# How a nanobody holds the helical face of a DUF4248 domain

## The surface under the binder

The target is a DUF4248 domain-containing protein from Porphyromonas macacae, and the sequence used here may be a single domain of it. The binder is a nanobody that covers a mostly helical face. A greasy patch rich in phenylalanine lies at the centre, polar side chains flank it, and acidic residues sit along its border.

Nothing here has been measured at the bench: the structures are models, and each change in binding is likewise a computed estimate of how favourable the interface looks.

Target sequence: MEKASNRQYGPERAMLEFRAYTFKELAGTYFPKHDPRQASRNLNNLIKSDSELHNVLRSHGWKPGRRLLTPLQVSVIGQYLGRPEEFFEIFGQ

Starting nanobody: DVQLQESGGGLVQAGGSLRLSCAASGSILSFLQVGWWRQAPGKEREFVARILVNGRIRLADSVKGRFTISIDSAENTLALQMNRLKPEDTAVYYCFAQNSDNYWGQGTQVTVSS

Here is the predicted structure of the unmutated complex.
């Protein structure tokens, strides 16, 4: 119950949509309680530490540092890491 | 300041089993992911297995069906059960935890003799 959080940077309970996202926007979707820099760092760390995910993303044209992710790249991320709401339940409401 | 300490390494015959444990100074469930990497002599450190904070597990293809990764929340430890060990599994095994930063243990030697 809770609206105990003092700060909410990304959308509350956002779902992953099949569309282009900026990397910052996607990170905020996964980590809405983290500031944008921390959210982006978290997402980048998860991608880089999973070499299979990293390789698949690169085969679909992704490069580190790019701001935009295609709908397919977003889908691949969701397939490997899970949906954003799976992370919401762990980090609280 | 996160501290990780591995244990359970040793010498074992091919076909044998070992169980590695990693104790963390903070709650192991507070990380975005925890896992195991290994490094054989003359090779780069390579991914073995990890658990994400959402509970999703991935294992390297070379260890699927033989290794199992788990968290014992009561003991606050990460474990790697290694079965049907092969000589090519010989390596230093490192516990890994990640939040905004990366944390590594000091490593534990696993040696598999033929």
């Amino acid at each position: 119950m809770e609206k105990a959080s003092n700060r909410q940077y990304g959308p509350e309970r956002a779902m992953l949509e099949f569309r282009a996202y900026t990397f910052k926007e996607l990170a905020g979707t996964y980590f809405p309680k983290h500031d944008p820099r921390q959210a982006s760092r978290n997402l980048n760390n998860l991608i880089k530490s999973d070499s299979e995910l990293h390789n698949v993303l690169r085969s679909h044209g992704w490069k580190p540092g790019r701001r935009l992710l295609t709908p397919l790249q977003v889908s691949v991320i969701g397939q490997y890491l899970g949906r954003p709401e799976e992370f919401f339940e762990i980090f609280g409401q | 300041d996160v501290q990780l300490q591995e244990s359970g390494g040793g010498l074992v015959q091919a076909g044998g089993s070992l169980r590695l444990s990693c104790a963390a100074s903070g709650s192991i469930l507070s990380f975005l992911q925890v896992g195991w990497w290994r490094q054989a002599p003359g090779k780069e450190r390579e991914f073995v297995a990890r658990i994400l904070v959402n509970g999703r597990i991935r294992l390297a293809d070379s260890v699927k069906g033989r290794f199992t990764i788990s968290i014992d929340s009561a003991e606050n430890t990460l474990a790697l059960q290694m079965n049907r060990l092969k000589p090519e599994d010989t390596a230093v095994y490192y516990c890994f935890a990640q939040n905004s930063d990366n944390y590594w243990g000091q490593g534990t030697q696993v040696t598999v003799s033929s």

Numbering runs sequentially along each chain, so the nanobody's positions do not follow an antibody numbering scheme. On the target, Phe31, Leu46, Leu81, Phe87, Ile90 and Phe91 supply the nonpolar surface, Asp50, Glu52 and Glu86 the negative charge, and Gln38, Asn42, Asn45 and Ser49 much of the polar surface. The starting nanobody is the first baseline.

## CDR2 arginines and the acidic border

The first variant carries Arg50→Met and Arg58→Asn, both in CDR2. In the baseline, Arg50 forms a salt bridge with target Asp50, while Arg58 forms salt bridges with target Asp50 and Glu52 and also packs against Tyr80. The model suggests that Arg50→Met with Arg58→Asn leaves affinity for the target much lower than before, so the baseline stands. The model finds no dependable placement for the new side chains. A likely reason is that two positive charges facing acidic residues are gone.

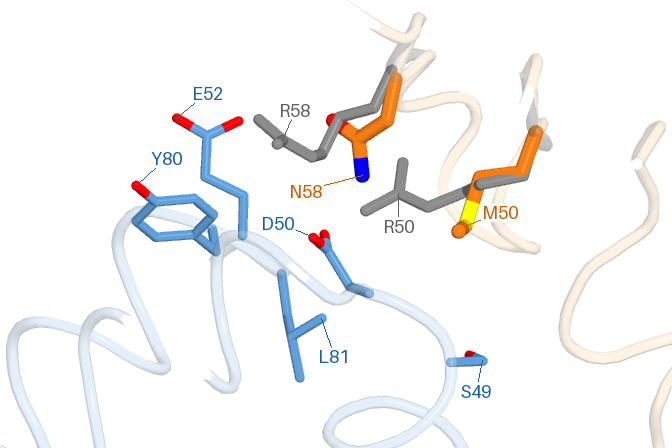
Binder substitutions Arg58→Asn and Arg50→Met laid onto the earlier design's pose, with old side chains gray, new ones orange, and target residues Ser49, Asp50, Glu52, Tyr80 and Leu81 blue. Only one of the repeated predictions is pictured each time, with dashes for its possible hydrogen bonds; the text counts only contacts that most of the models share.

The next variant pairs Leu32→Thr in CDR1 with Arg56→Tyr in CDR2. Leu32 packs against target Phe31, Asn42 and Phe91. Arg56 lies over target Gly82 and forms a salt bridge with Glu86, though it also sits near the like-charged Arg83. In the Leu32→Thr, Arg56→Tyr variant, the binder's predicted hold on the target is far weaker, and neither substitution is kept. No reliable contacts can be described for Thr32 or Tyr56. Tyr56 cannot replace the lost positive charge, which may contribute.

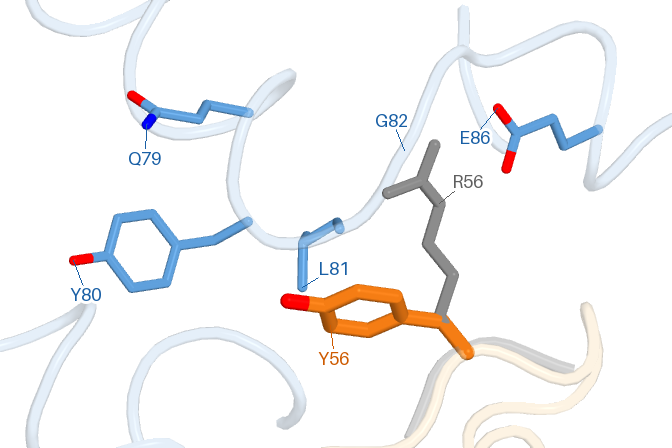
Binder substitution Arg56→Tyr laid onto the earlier design's pose, near target residues Gln79, Tyr80, Leu81, Gly82 and Glu86.

## Asn54 and the tip of CDR3

Here Asn54→Thr in CDR2 is combined with Gln98→Leu in CDR3. The Asn54 side chain hydrogen-bonds to the backbone of target Leu81; the residue also hydrogen-bonds to Glu86 and packs against Glu86 and Phe87. Gln98 packs against target Asn45. Predicted binding of this binder to the target, given Asn54→Thr and Gln98→Leu, drops, plainly though less steeply than in the two variants above. The baseline is unchanged. The modelled complex is too uncertain to show new contacts, but threonine lacks asparagine's amide and may not preserve both hydrogen bonds.

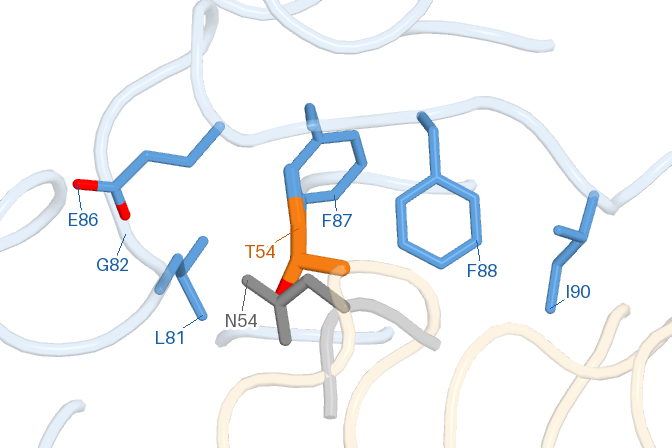
Binder substitution Asn54→Thr beside target residues Leu81, Gly82, Glu86, Phe87, Phe88 and Ile90.

## The nonpolar patch and its charged edge

Leu32→Phe now comes together with Arg58→Tyr. Leu32 touches target Phe31, Asn42 and Phe91; Arg58 has its salt bridges to Asp50 and Glu52 and its packing on Tyr80. The model suggests that Leu32→Phe with Arg58→Tyr leaves affinity for the target much lower than before, and the baseline is retained. The new side chains have no trustworthy position. Tyr58 is aromatic but uncharged, so the loss of pairing with the two target acids is a plausible cause.

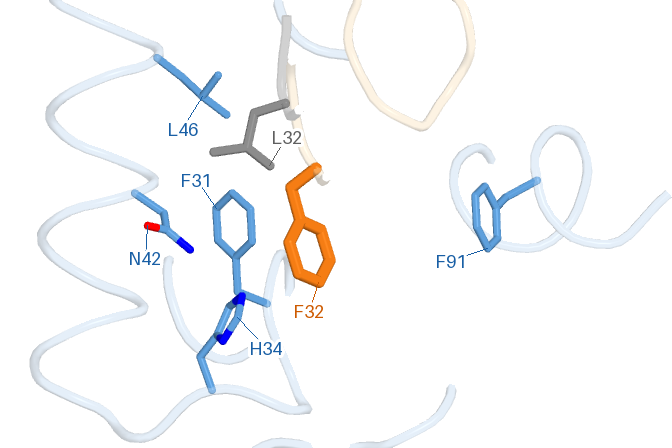
Binder substitution Leu32→Phe beside target residues Phe31, His34, Asn42, Leu46 and Phe91.

Another CDR2 variant has Val53→Met and Arg56→Gln. Val53 packs into target Phe87, Ile90 and Phe91, while Arg56 covers Gly82 and pairs with Glu86. In the Val53→Met, Arg56→Gln variant, the binder's modelled hold on the target is far weaker; the baseline carries on unaltered. Its interface cannot be read with confidence. Gln56 is polar but neutral, so it probably gives up the charge pairing with target Glu86.

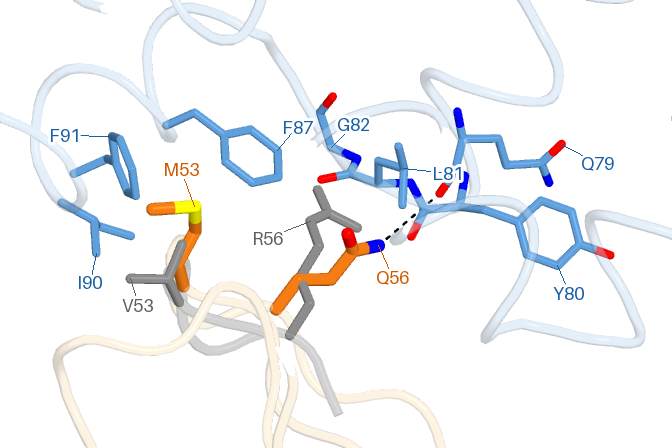
Binder substitutions Arg56→Gln and Val53→Met beside target residues Gln79, Tyr80, Leu81, Gly82, Phe87, Ile90 and Phe91.

Leu52→Trp and Arg58→Gly follow, again in CDR2. Leu52 packs against target Leu81, and Arg58 is the residue bridging to Asp50 and Glu52. Expected binding of this binder to the target, given Leu52→Trp and Arg58→Gly, drops sharply. Neither change goes forward, and the model offers no firm picture of the altered contacts. Glycine has no side chain with which to meet the target's acids, which likely matters, though the much bulkier Trp52 could also be at fault.

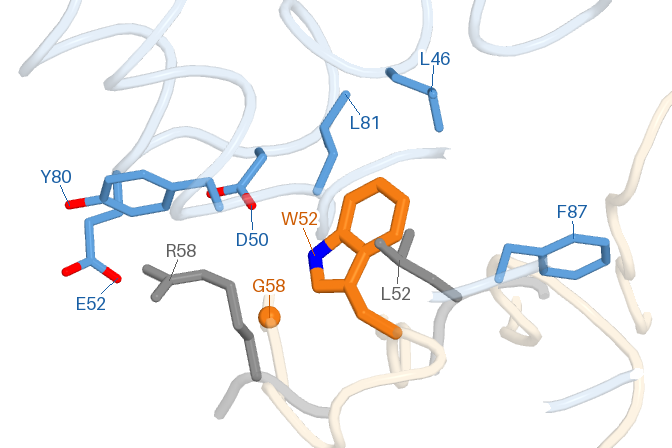
Binder substitutions Leu52→Trp and Arg58→Gly beside target residues Leu46, Asp50, Glu52, Tyr80, Leu81 and Phe87.

The following variant introduces Arg50→Ser and Leu52→Arg. Arg50 forms the salt bridge with target Asp50, and Leu52 makes the nonpolar contact with target Leu81. The model suggests that Arg50→Ser with Leu52→Arg leaves affinity for the target much lower than before. The baseline remains the starting nanobody. Where Ser50 and Arg52 settle is unclear; the probable problem is that a charge replaces the nonpolar partner of Leu81 while the one facing Asp50 is missing.

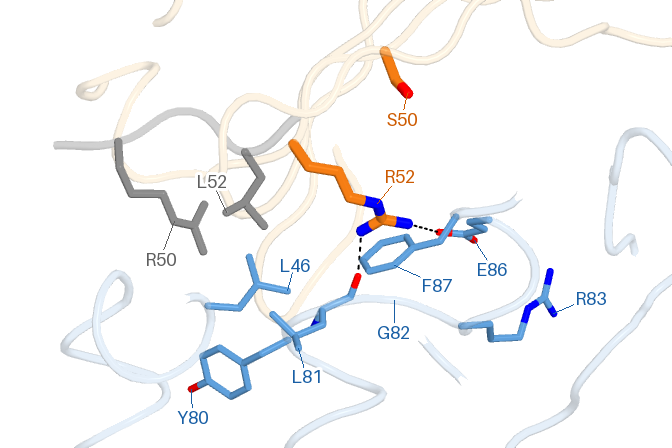
Binder substitutions Leu52→Arg and Arg50→Ser beside target residues Leu46, Tyr80, Leu81, Gly82, Arg83, Glu86 and Phe87.

## CDR1 and CDR3 over Asn45, Leu46 and Ser49

Leu29→Ser in CDR1 is paired with Gln98→Met in CDR3. Leu29 has no steady contact with the target, and Gln98 packs against target Asn45. In the Leu29→Ser, Gln98→Met variant, the binder's predicted hold on the target is stronger, and both substitutions enter the baseline. Met98 keeps the contact with Asn45 and adds target Leu46, while Ser29 still makes no steady contact. Nonpolar methionine probably suits Leu46 better than glutamine does, but the pair is not separated, so the gain cannot be assigned to either change.

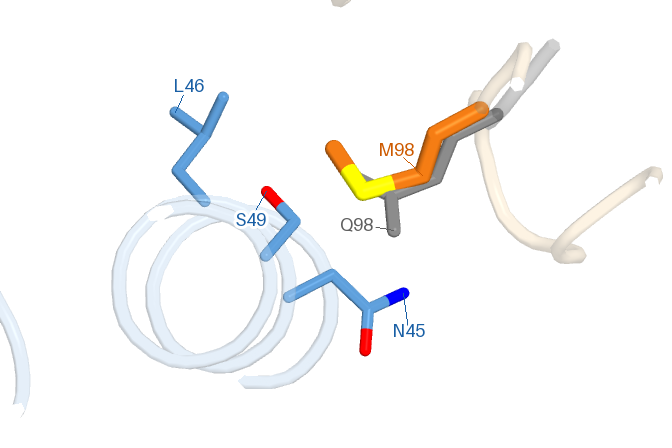
Binder substitution Gln98→Met beside target residues Asn45, Leu46 and Ser49.

On this new baseline, Gln33→Met in CDR1 is tried with Arg58→Tyr. Gln33 hydrogen-bonds to target Ser49, and Arg58 pairs with Asp50 and Glu52. Predicted binding of this binder to the target, given Gln33→Met and Arg58→Tyr, drops steeply, so both are set aside. The contacts of Met33 and Tyr58 stay unresolved. Removing the charge at position 58 again offers a reasonable explanation, and the effect of Met33 alone remains unknown.

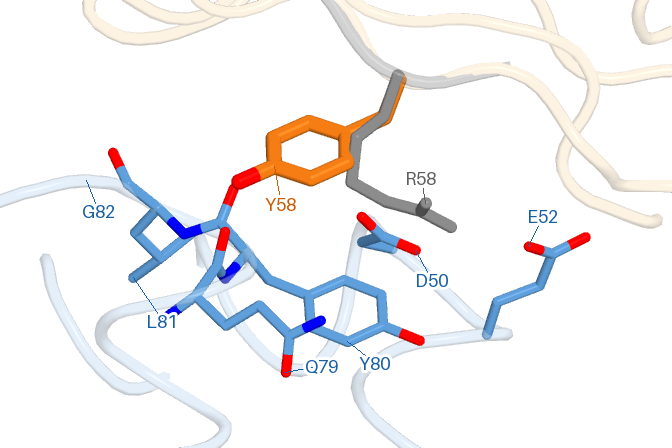
Binder substitution Arg58→Tyr laid onto the earlier design's pose, near target residues Asp50, Glu52, Gln79, Tyr80, Leu81 and Gly82.

Leu32→Phe returns, this time beside Leu52→Ile. In the current baseline, Leu32 reaches target Phe31, Asn42, Leu46, Phe87 and Phe91, and Leu52 packs on Leu81. The model suggests that Leu32→Phe with Leu52→Ile leaves affinity for the target much lower than before, and the baseline holds. There is no dependable new arrangement to inspect. Both replacements are nonpolar, so polarity does not explain the fall; the larger Phe32 may simply fit poorly.

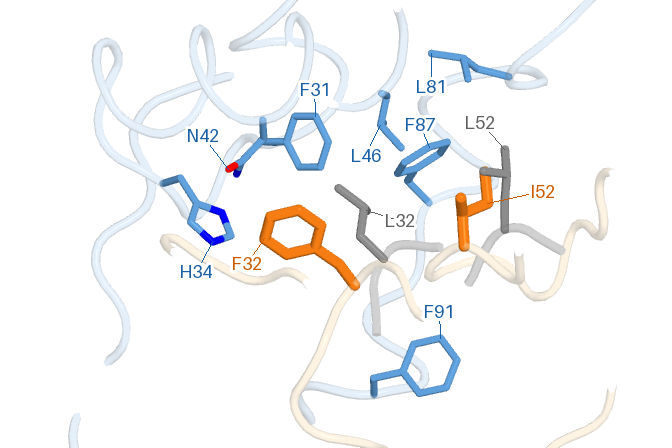
Binder substitutions Leu32→Phe and Leu52→Ile beside target residues Phe31, His34, Asn42, Leu46, Leu81, Phe87 and Phe91.

Val53→Ile in CDR2 is then joined with Asn102→Tyr in CDR3. Val53 packs against target Phe87, Ile90 and Phe91, whereas Asn102 only grazes Asn45. In the Val53→Ile, Asn102→Tyr variant, the binder's computed hold on the target is essentially unchanged, and neither substitution is adopted. Ile53 touches the same three target residues as Val53, in keeping with their similar nonpolar character. Tyr102 gains packing on Asn45 and Ser49, yet this brings no predicted benefit.

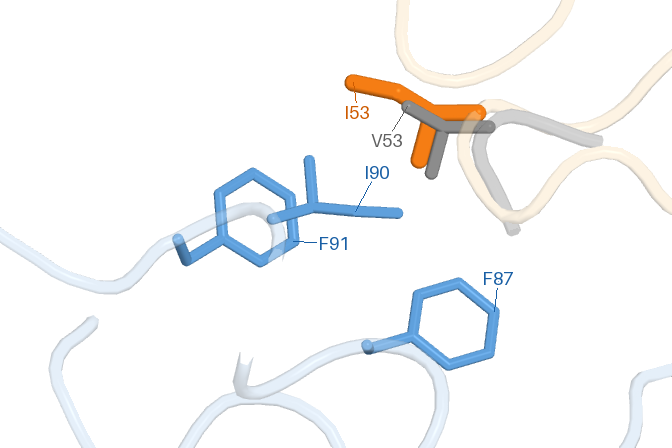
Binder substitution Val53→Ile beside target residues Phe87, Ile90 and Phe91.

## CDR2 and the base of CDR3

The next pair is Arg58→Ala in CDR2 and Phe96→Val in CDR3. Arg58 pairs with target Asp50 and Glu52 and packs on Tyr80; Phe96 packs against Ser49. Modelled binding of this binder to the target, given Arg58→Ala and Phe96→Val, drops heavily, and the baseline is kept. The model commits to no new contacts. Ala58 is small and uncharged, so it likely leaves the target's acids unpaired, though the smaller Val96 may add to the loss.

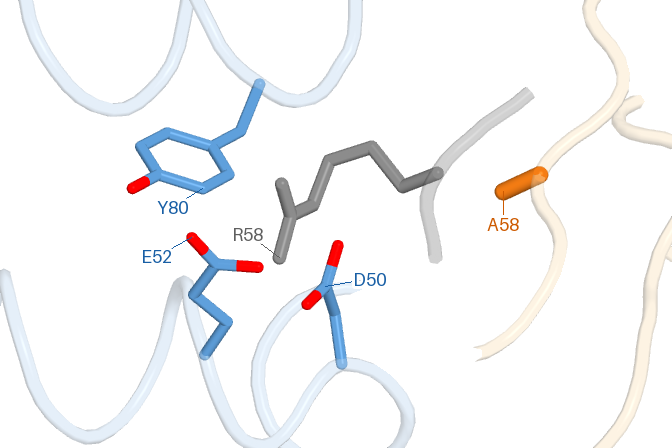
Binder substitution Arg58→Ala beside target residues Asp50, Glu52 and Tyr80.

Asn54→Ser comes with Leu59→Met, both in CDR2. Asn54 hydrogen-bonds to the backbone of target Leu81 and to Glu86, and packs on Glu86 and Phe87; Leu59 makes only a marginal contact with Glu52. The model suggests that Asn54→Ser with Leu59→Met leaves affinity for the target much lower than before. Neither is carried on, and the new interface is left undefined. Serine is smaller than asparagine and also lacks its amide, so it may not sustain both hydrogen bonds.

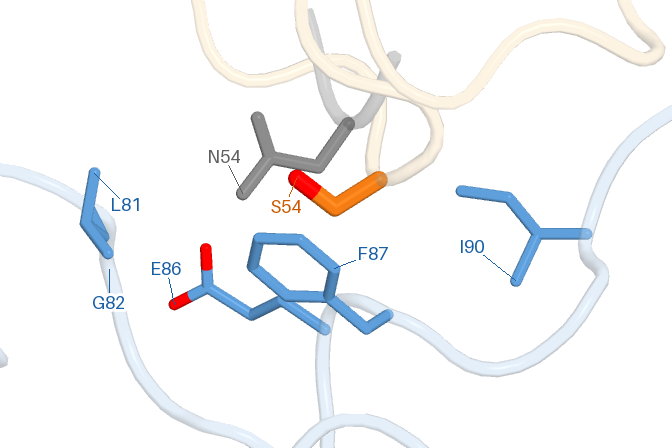
Binder substitution Asn54→Ser beside target residues Leu81, Gly82, Glu86, Phe87 and Ile90.

The following variant has Leu52→Gln in CDR2 and Ser100→Thr in CDR3. Leu52 packs on target Leu81, while the backbone of Ser100 hydrogen-bonds to target Asn45. In the Leu52→Gln, Ser100→Thr variant, the binder's predicted hold on the target is far weaker, and the baseline does not move. The positions of Gln52 and Thr100 are not settled. A polar side chain against Leu81 is a plausible cause; Thr100 is a milder change, but its own effect is not isolated.

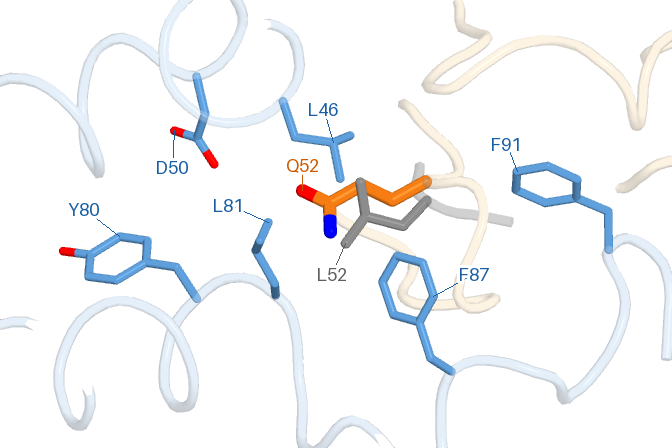
Binder substitution Leu52→Gln beside target residues Leu46, Asp50, Tyr80, Leu81, Phe87 and Phe91.

The same two positions change again, to Leu52→Ser and Ser100→Arg. The old contacts are as before: Leu52 on target Leu81, and the Ser100 backbone hydrogen-bonded to target Asn45. Expected binding of this binder to the target, given Leu52→Ser and Ser100→Arg, drops by a large margin, so both are discarded. No new contact can be trusted. Ser52 probably offers too little nonpolar surface to Leu81, while the large, charged Arg100 is a second possible source of trouble.

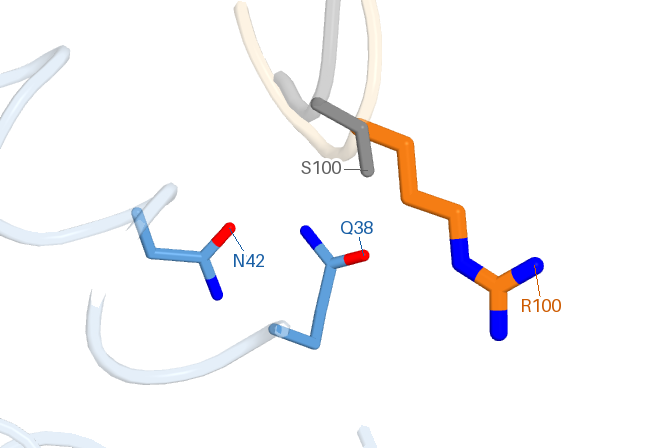
Binder substitution Ser100→Arg beside target residues Gln38 and Asn42.

## The acidic edge and the centre of the patch

Val53→Ile is now combined with Arg58→Lys. Val53 packs on target Phe87, Ile90 and Phe91, and Arg58 packs on Asp50, Glu52 and Tyr80 with salt bridges to both acids. The model suggests that Val53→Ile with Arg58→Lys leaves affinity for the target higher than before, and both join the baseline. Lys58 retains the two salt bridges but packs only on Asp50, and Ile53 now packs only on Phe87. Elsewhere, the binder's Asn99 backbone gains a hydrogen bond to target Asn45, while Leu32 loses Phe91, Trp37 loses Ser49, and Arg50 loses a hydrogen bond to the backbone of Tyr80. Lysine's positive charge plausibly explains why position 58 tolerates the change, but the contacts as a whole do not account for the gain.

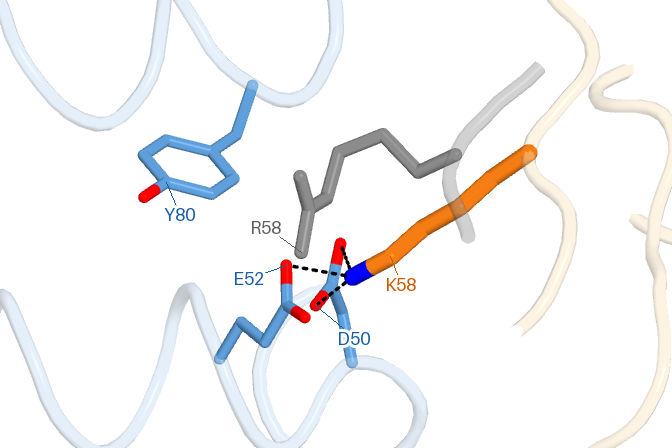
Binder substitution Arg58→Lys beside target residues Asp50, Glu52 and Tyr80.

Gln33→Val in CDR1 and Met98→Ala in CDR3 follow. Gln33 hydrogen-bonds to target Ser49, and Met98 packs on Asn45 and Leu46. In the Gln33→Val, Met98→Ala variant, the binder's predicted hold on the target is stronger, and the baseline takes in both. Val33 packs on Leu46 and Ser49, whereas Ala98 has only a faint contact with Asn45. Leu32 regains Phe91, the framework residue Phe47 packs on target Ser51, and Lys58 gives up its salt bridge with Asp50 but packs on Glu52. Nonpolar Val33 probably matches Leu46 well, although the contribution of each substitution stays unseparated.

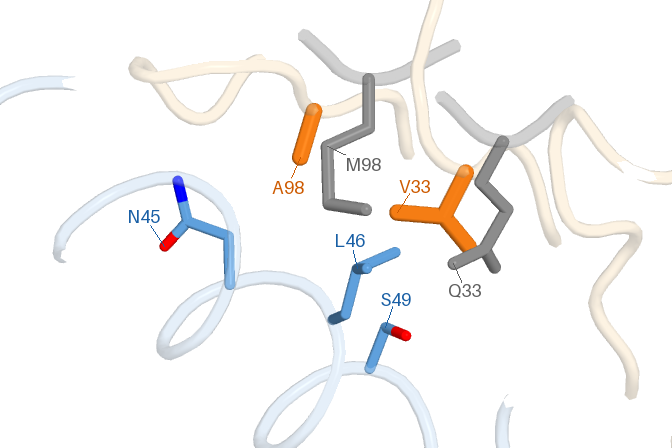
Binder substitutions Gln33→Val and Met98→Ala beside target residues Asn45, Leu46 and Ser49.

## Arg56, Leu52 and the CDR3 loop

Arg56→Glu in CDR2 is tested with Ser100→Val in CDR3. Arg56 packs on target Gly82 and pairs with Glu86. Ser100 packs on Gln38 and Arg41, and its backbone hydrogen-bonds to Arg41 and Asn45. Predicted binding of this binder to the target, given Arg56→Glu and Ser100→Val, drops greatly, and the baseline is left alone. The model gives no clear view of the replacements. Glu56 puts a negative charge where the baseline has a positive one paired with Glu86, so repulsion is a likely contributor.

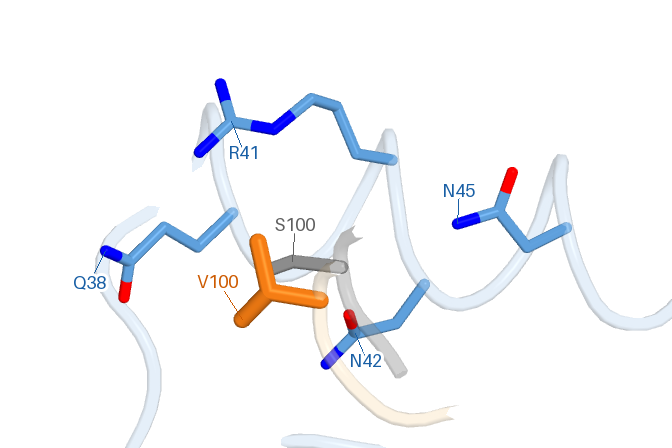
Binder substitution Ser100→Val beside target residues Gln38, Arg41, Asn42 and Asn45.

The next variant joins Leu52→Gln with Arg56→Lys. Leu52 packs on target Leu81; Arg56 packs on Gly82 and forms its salt bridge with Glu86. The model suggests that Leu52→Gln with Arg56→Lys leaves affinity for the target much lower than before, and neither is accepted. The new contacts are again indeterminate. Lys56 keeps the positive charge, so lost charge is not the explanation; polar Gln52 against Leu81 is the likelier one, without being proven.

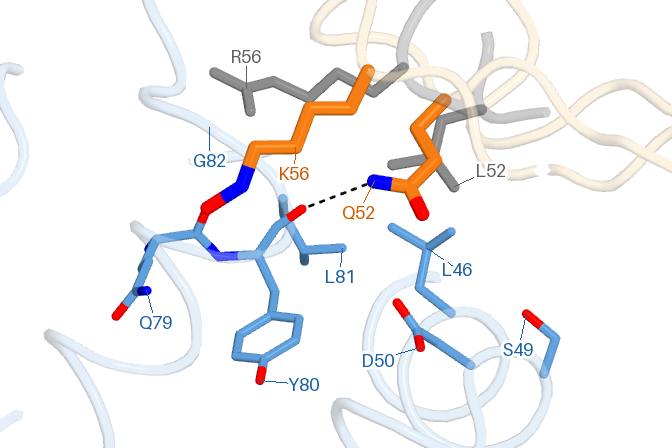
Binder substitutions Arg56→Lys and Leu52→Gln beside target residues Leu46, Ser49, Asp50, Gln79, Tyr80, Leu81 and Gly82.

## The assembled interface

The best design overall is the baseline that this last variant fails to displace. It differs from the starting nanobody by Leu29→Ser, Gln33→Val, Val53→Ile, Arg58→Lys and Gln98→Ala, and its predicted affinity is much higher than the start's.

Final nanobody: DVQLQESGGGLVQAGGSLRLSCAASGSISSFLVVGWWRQAPGKEREFVARILINGRIKLADSVKGRFTISIDSAENTLALQMNRLKPEDTAVYYCFAANSDNYWGQGTQVTVSS

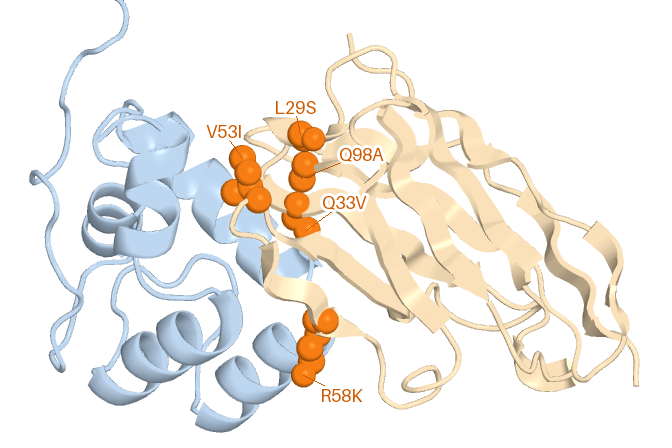
The whole final complex, with the target pale blue, the binder pale orange, and the side chains that differ from the start shown as orange spheres.

## What this target wants from a binder

The predictions favor positive charge along the acidic border. At position 58, every neutral replacement coincides with a large loss, while lysine appears in a variant that improves. Arg50, facing target Asp50, is best kept: its two neutral replacements both accompany large losses. Arg56, facing Glu86, is also best left as arginine. Neutral and negative replacements do badly there, and lysine remains unproven because it was tried only alongside Leu52→Gln.

Over the nonpolar surface, the predictions favor leucine at 52 against target Leu81. Bulky, charged, polar and even isoleucine replacements all fail, though each has a partner that may share the blame. Leu32 likewise looks worth keeping among Phe31, Asn42 and Phe91, since neither threonine nor phenylalanine succeeds in company. Position 53 accepts valine or isoleucine against Phe87 and Ile90; methionine is doubtful. Valine at 33 suits Leu46 and Ser49 in the best design, while methionine there is unresolved.

Polar contacts need closer matching. Asn54 appears valuable for its bonds to Leu81's backbone and to Glu86, and neither serine nor threonine replaces it successfully. Ser100 is safest unchanged beside Gln38, Arg41 and Asn45, although its substitutions were never tested alone. Position 98 is more permissive: methionine and then alanine both occur in improved variants, so extensive contact there does not seem essential.

The main things to avoid are removing positive charge opposite the target's acids, putting polar or charged groups against Leu81, and assuming that more contacts mean a stronger predicted hold. Because every variant changes two residues at once, these remain computed leads, best tested one substitution at a time.